# Mutating a minibinder against a bacterial glyoxalase superfamily protein

The target was a bacterial glyoxalase/bleomycin resistance protein/dioxygenase superfamily protein.

Target sequence: MKFDVVRFFKTLNNCMTNIQNRPVFDGGVNVAVKIPLDRYDKTIQFYRDILGFKLTPYFHEFTGQSHYCRFGTLTLWLDRVDYFSQTDIWFELNTDNIVQARNYLSENGVNFRPELEKLPEDLKADWISDPAGVVMILKEDERLKKTE

Starting binder sequence: GPKSPLERFLERLLERARRILGRSDEEDDEEVFREALDFMADDLSEYAEAIRRGDEPGLDMTPSEREMVFSLARRAEEERAKAEALRRLRDAA

Predicted starting complex, target first:
Amino acid sequence: MKFDVVRFFKTLNNCMTNIQNRPVFDGGVNVAVKIPLDRYDKTIQFYRDILGFKLTPYFHEFTGQSHYCRFGTLTLWLDRVDYFSQTDIWFELNTDNIVQARNYLSENGVNFRPELEKLPEDLKADWISDPAGVVMILKEDERLKKTE
Amino acid sequence: GPKSPLERFLERLLERARRILGRSDEEDDEEVFREALDFMADDLSEYAEAIRRGDEPGLDMTPSEREMVFSLARRAEEERAKAEALRRLRDAA
């Protein structure tokens, strides 16, 4: 009896610790439109020439040519990609602790997608999908960390 | 941020269970552990039943949090049943 009761009490303490250390999540400002090669130039012309947005060219080390602009409160990335035949939209999900977020999301059956796109080794981030198939970069954000 | 209902419940439960178990250092007997187990099982079962009824504590809980409470209540009842079965075996010998 003694060891079983003490073990159950320790289980409750572990549950409490997990609740107190639950990762924080918040939406990020970056939205990436992954645009197939054959649509890219026309899409850039739409935003820059028809809508009149100021597009800034950018070259990603692993994915290549992109452009970005201010889009209301968002930063919209128009990424030229050779691995999709249909356009897709990827969101940003910020967390205060990537290690805790990975563990928590994995325990809840979240689909991690490391095959989608290579990430820099030093970036604290992972690709995930929601149940509807929406892709997000899960990224650690220092601004979400508690100060104490 | 503010403590969730589940966090507040577990905090109160752990505090009381710890006080009960602390008496084992002063009075080491089976009754202290039985009292602690009975308290934890009763409190968890009552909380689990309130959640099943749709009462206030369950209104702000995720499905994962509800399942955690139900699992803990089941395990506490299993431990109580195990302790009773072992006591019956000793008494029968």

All structures and binding effects described here were computed, not measured.

## Mutant 1

Changing binder Thr62 to Val and Arg66 to Ile was predicted to be very damaging relative to the starting design. Neither loop residue Thr62 nor helix 3 residue Arg66 had steadily touched the target, so the contacts did not explain why the mutant lacked a reliable pose.

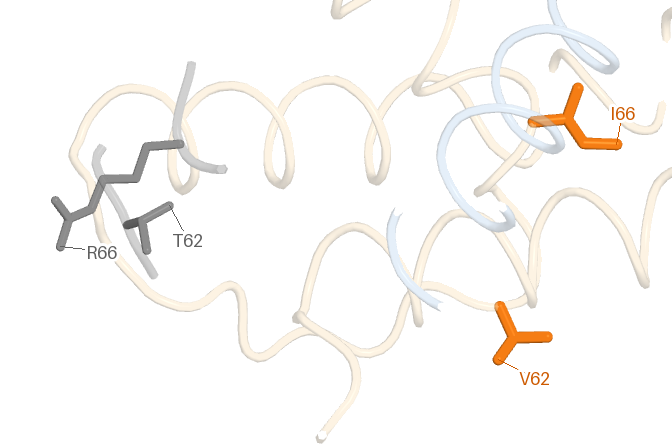
Arg66 to Ile and Thr62 to Val on the earlier pose, with old side chains gray and new ones orange; target residues, blue elsewhere, were too distant to draw. Here and below, any dashes link polar atoms that lie close in one sampled model; the text counts only contacts that most of the models share.

## Mutant 2

On its own, Ala76 to Val was predicted to be highly damaging. The alanine, in helix 3, had rested against target Phe8, and with valine the binder could not be placed confidently. The branched side chain probably needed more room than the ring allowed.

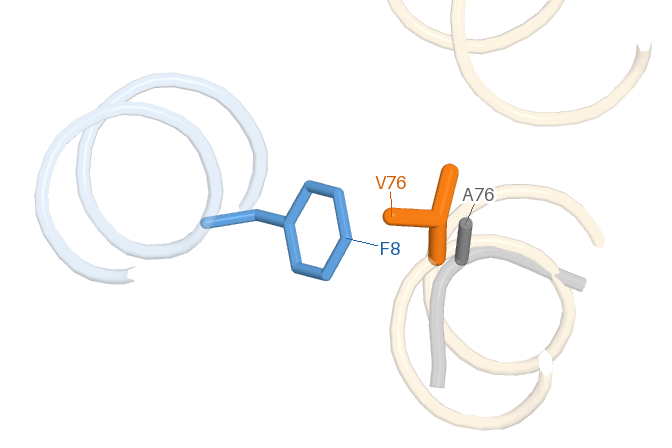
Ala76 to Val on the earlier pose, beside target Phe8.

## Mutant 3

Met40 to Phe with Leu44 to Ile was predicted to be severely damaging. Both helix 2 residues had contacted target Phe8, and Met40 also reached target Leu12. No convincing complex formed although both replacements were hydrophobic, suggesting that shape mattered.

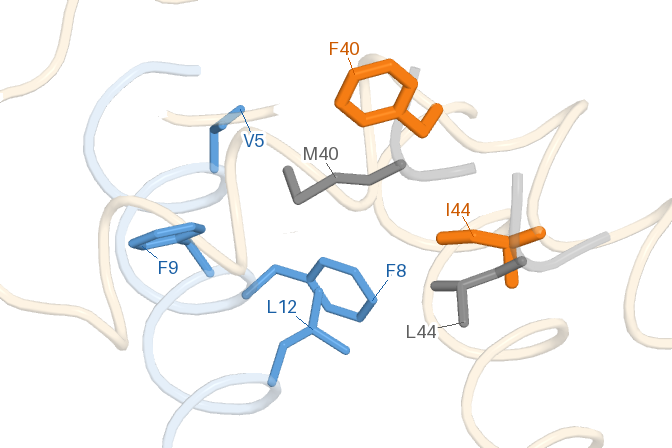
Met40 to Phe and Leu44 to Ile, overlaid near target Val5, Phe8, Phe9 and Leu12.

## Mutant 4

Together, Glu7 to Gln, Leu14 to Phe, Leu44 to Ile and Ala76 to His were predicted to be very damaging. In helix 1, Glu7 had touched target Met16 and Ile19, while Leu14 lay among target Phe9, Leu12, Asn13 and Met16. The other two had bordered target Phe8. The pose became uncertain, with no single mutation clearly responsible.

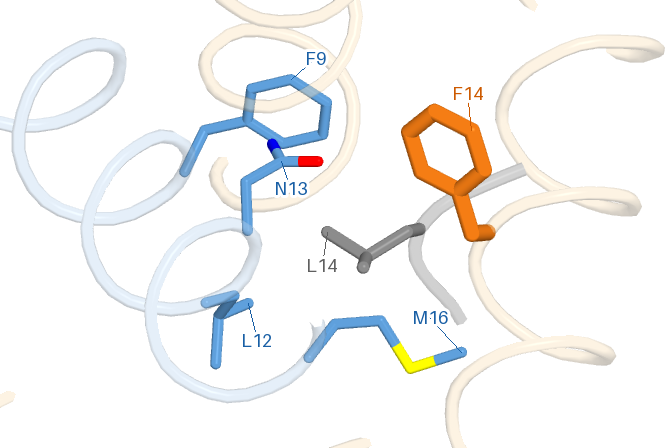
Leu14 to Phe, overlaid near target Phe9, Leu12, Asn13 and Met16.

## Mutant 5

The combination of Glu15 to Ala, Thr62 to Val, Arg75 to Glu and Glu79 to Ile was predicted to be advantageous, and it became the best design so far. In helix 3, Glu79 had sat near the like charge of target Asp4, whereas Ile79 packed against target Asp4 and Phe8, plausibly trading repulsion for nonpolar contact. Glu75 settled on that same ring, which Arg75 had only grazed, and Ala15 stayed off the interface.

Binder Val62 met target Asn108, and nearby binder Ser64 gained hydrogen bonds to it. No mutation could be credited alone, but the presence of Val62 suggested that Ile66 had been the problem in mutant 1.

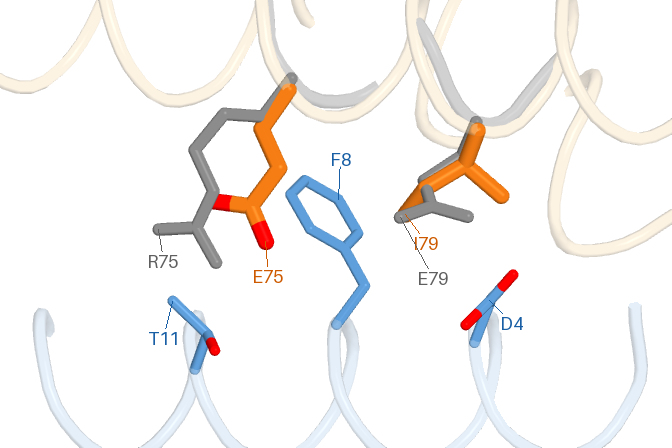
Glu79 to Ile and Arg75 to Glu on the new pose, with target Asp4, Phe8 and Thr11.

## Mutant 6

Against the new best design so far, Met40 to Tyr was predicted to be highly damaging. Methionine had fitted against target Phe8 and Leu12, while tyrosine gave no dependable pose. As with phenylalanine earlier, a rigid ring may have fitted poorly where a flexible chain had lain.

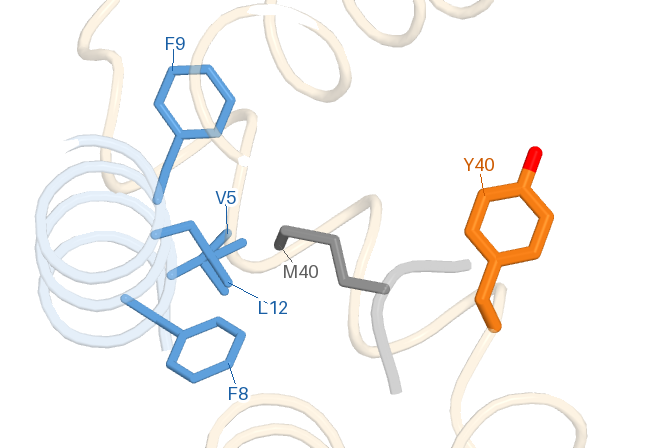
Met40 to Tyr, overlaid near target Val5, Phe8, Phe9 and Leu12.

## Mutant 7

Glu7 to Asp, Glu27 to Lys, Glu30 to Leu and Val62 to Ala were jointly predicted to be very damaging. No reliable complex emerged. Glu7 had touched target Met16 and hydrogen-bonded to target Gln20, and Val62 had met target Asn108, so shorter side chains may have fallen out of reach. Glu27 and Glu30 had made little or no contact.

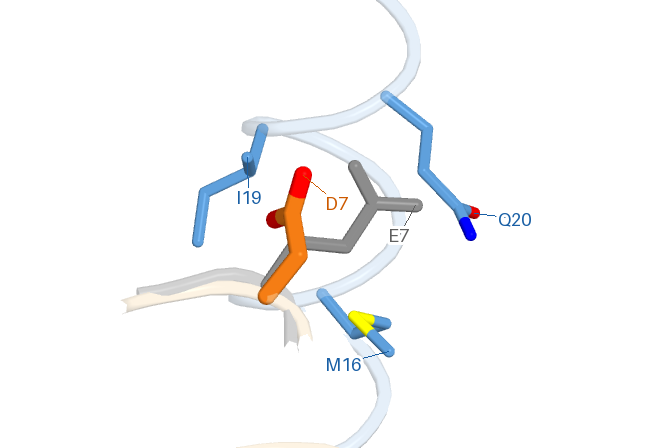
Glu7 to Asp, overlaid near target Met16, Ile19 and Gln20.

## Mutant 8

A mutant carrying Glu30 to Tyr, Phe33 to Asp, Ser64 to Gly and Ala76 to Tyr was predicted to be severely damaging. Its placement was uncertain, with several possible causes. A charge replaced the helix 2 ring covering target Lys2, Val5 and Val6, glycine removed a hydroxyl beside target Asn108, and Tyr76 added bulk near target Phe8.

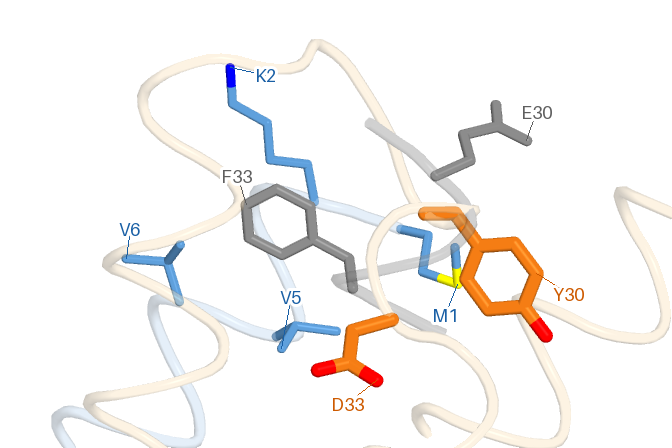
Phe33 to Asp and Glu30 to Tyr, overlaid near target Met1, Lys2, Val5 and Val6.

## Mutant 9

Pairing Leu14 to Val with Glu75 to Ser was predicted to be very damaging. The binder lost its defined pose, perhaps because valine could not fill leucine's place between target Phe9 and Met16, or because serine offered target Phe8 less surface.

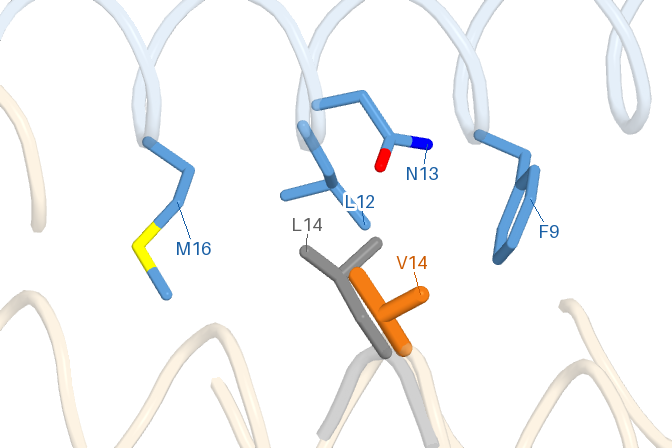
Leu14 to Val, overlaid near target Phe9, Leu12, Asn13 and Met16.

## Mutant 10

Val62 to Thr with Met68 to Glu was predicted to be highly damaging. Met68, in helix 3, had covered target Cys15 and Ile19, a nonpolar patch likely to disfavor a carboxylate. The reversion at position 62 may also have disturbed packing against target Asn108. No trustworthy pose remained.

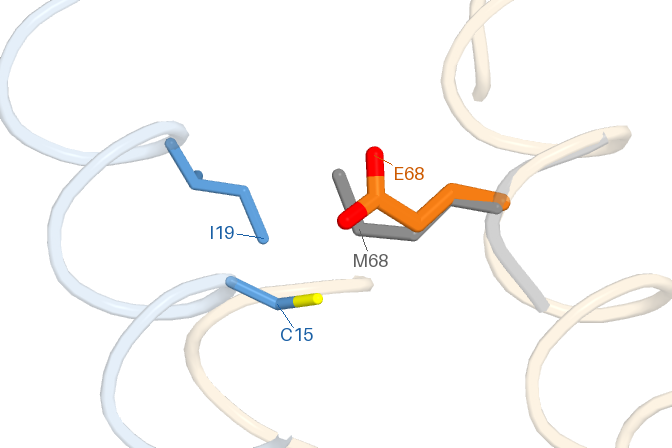
Met68 to Glu, overlaid near target Cys15 and Ile19.

## Mutant 11

Leu14 to Trp and Val62 to Tyr were together predicted to be damaging. Tryptophan kept leucine's partners, but binder Glu7 and Glu11 lost target Met16, and binder Arg18 lost its packing against target Phe9, as though the large ring had shifted helix 1. Tyr62 touched target Arg22 instead of Asn108.

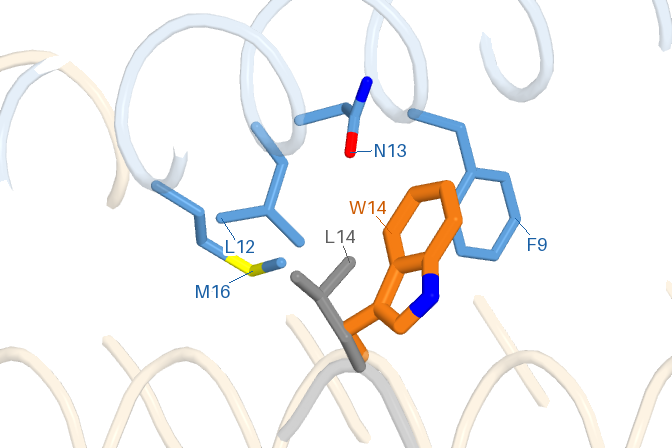
Leu14 to Trp on the new pose, with target Phe9, Leu12, Asn13 and Met16.

## Mutant 12

Combining Glu11 to Arg, Glu27 to Phe, Val62 to Phe and Ala76 to Asn was predicted to be very damaging. Arg11 and Asn76 retained contact with target Met16 and Phe8 respectively, and Phe27 found no partner. Phe62 switched from target Asn108 to Arg22, and binder Ser64 lost its hydrogen bonds, possibly because the ring displaced the loop. Binder Met40 also left target Leu12.

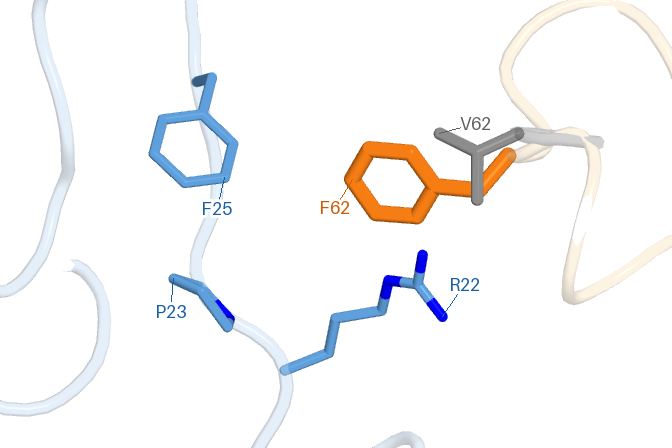
Val62 to Phe on the new pose, with target Arg22, Pro23 and Phe25.

## Mutant 13

The single mutation Glu65 to Asp was predicted to be advantageous and was carried forward. In helix 3, glutamate had lacked a steady partner, while aspartate formed a salt bridge with target Arg22. The shorter chain presumably positioned the same charge better, outweighing lost contacts of binder Leu13 and Met68 with target Leu12 and Ile19 respectively.

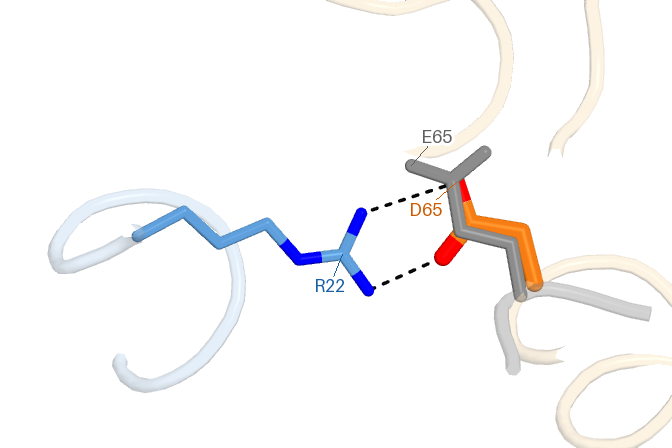
Glu65 to Asp, beside target Arg22.

## Mutant 14

Arg18 to Ile with Glu30 to Gly was predicted to be tolerated, about level with the best design so far, and was not kept. Isoleucine preserved packing against target Phe9 without arginine's hydrogen bond to target Asn13, suggesting that the bond was dispensable. Position 30 still only brushed the target.

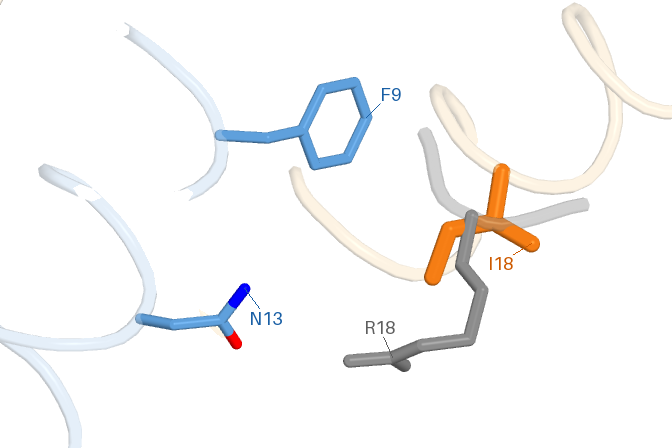
Arg18 to Ile, with target Phe9 and Asn13.

## Mutant 15

As a set, Glu11 to Arg, Phe33 to Met, Asp65 to Gln and Ile79 to Arg were predicted to be severely damaging. The complex could not be modelled confidently. Possible causes included losing the charge facing target Arg22, the ring over target Val5 and Val6, or the nonpolar side chain against target Phe8.

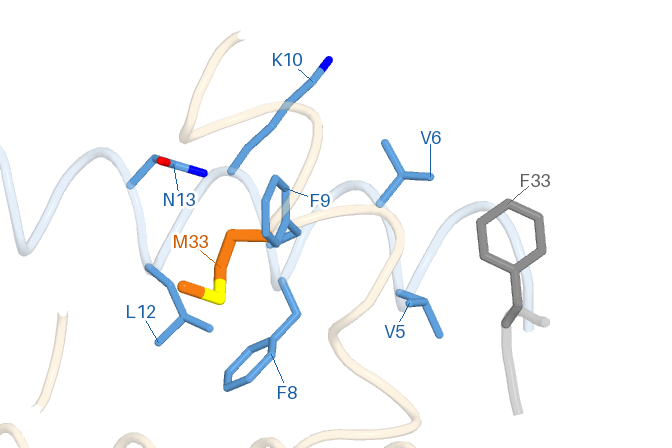
Phe33 to Met, overlaid with target residues including Val5, Val6, Phe8 and Phe9.

## Mutant 16

Glu7 to Ser, Phe33 to Ser, Asp65 to Asn and Lys82 to Tyr were collectively predicted to be very damaging. Ser7 only skimmed target Met16 and Ile19, and Ser33 touched target Met1 instead of Lys2, Val5 and Val6. Positions 65 and 82 lost their salt bridges to target Arg22 and Asp4. New links, including an Asn65 hydrogen bond to the backbone of target Gln20 and a bridge from binder Asp60 to target Arg22, apparently did not compensate.

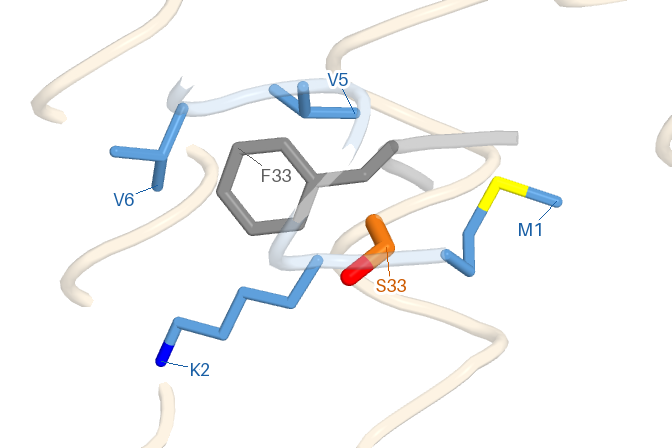
Phe33 to Ser, with target Met1, Lys2, Val5 and Val6.

## Mutant 17

Changing Asp29 to Glu and Asp60 to Gly was predicted to be advantageous, and both were kept. In helix 2, Glu29 preserved the salt bridge to target Lys2 and also packed against it, probably through its extra methylene. Loop position 60 made no steady contact either way. Binder Leu13 and Met68 regained target Leu12 and Ile19, though neither mutation's share could be separated.

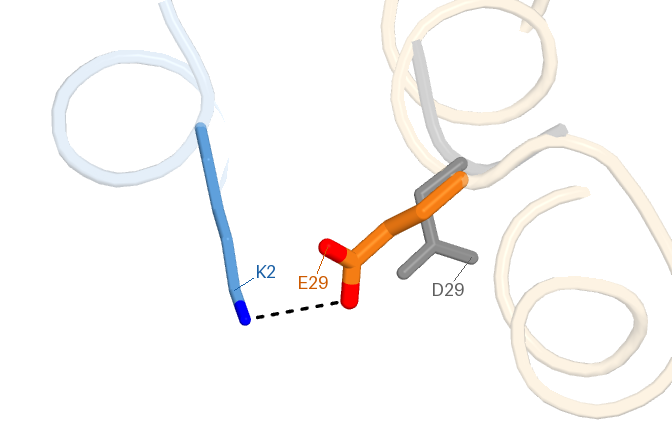
Asp29 to Glu, beside target Lys2.

## Mutant 18

Ala76 to Lys was predicted to be highly damaging. Lysine still touched target Phe8, and the only contact lost was between binder Arg34 and target Met1, which hardly explained so large an effect. Crowding or burial of charge may have contributed.

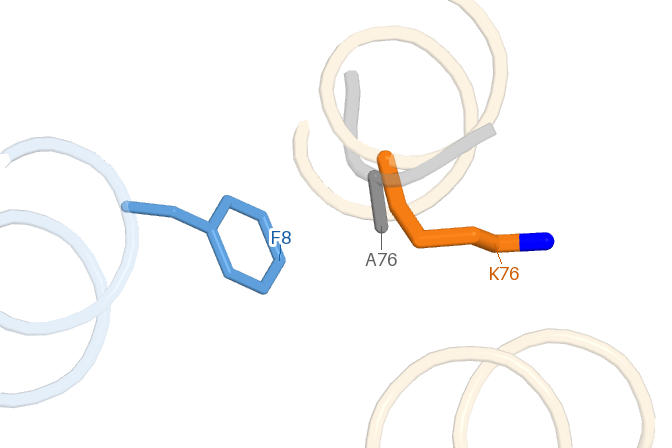
Ala76 to Lys, beside target Phe8.

## Final design and target preferences

Mutant 17 was the best overall, predicted to be far better than the start. It carried Glu15 to Ala, Asp29 to Glu, Asp60 to Gly, Thr62 to Val, Glu65 to Asp, Arg75 to Glu and Glu79 to Ile.

Final binder sequence: GPKSPLERFLERLLARARRILGRSDEEDEEEVFREALDFMADDLSEYAEAIRRGDEPGLGMVPSDREMVFSLAREAEEIRAKAEALRRLRDAA

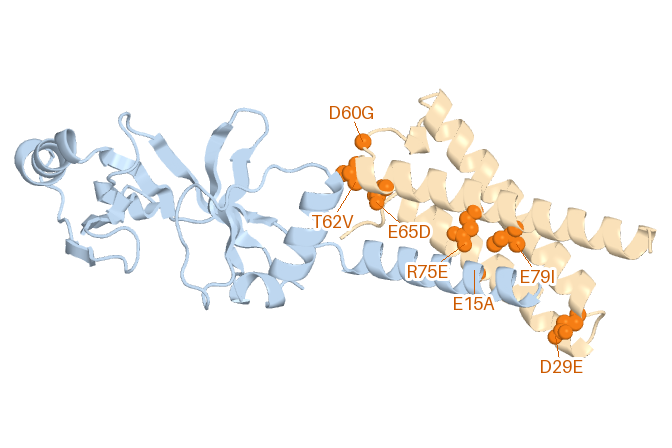
The final complex, with the target pale blue, the binder pale orange and mutated side chains as orange spheres.

The predictions favored a closely fitted nonpolar face against the target's first helix: binder Leu14 between target Phe9 and Met16, Phe33 over target Val5 and Val6, Met68 on target Cys15 and Ile19, and Met40, Leu44, Ala76 and Ile79 around target Phe8. At the edges, they favored opposite charges, with binder Glu29, Asp65 and Lys82 facing target Lys2, Arg22 and Asp4, plus a compact Val62 and hydrogen-bonding Ser64 beside target Asn108.

Single mutations argued most directly against enlarging binder Ala76 or putting tyrosine at position 40. With less certainty, combined mutations disfavored resizing Leu14, removing the Phe33 ring, placing an aromatic residue at position 62, or putting a charge at position 68 or 79.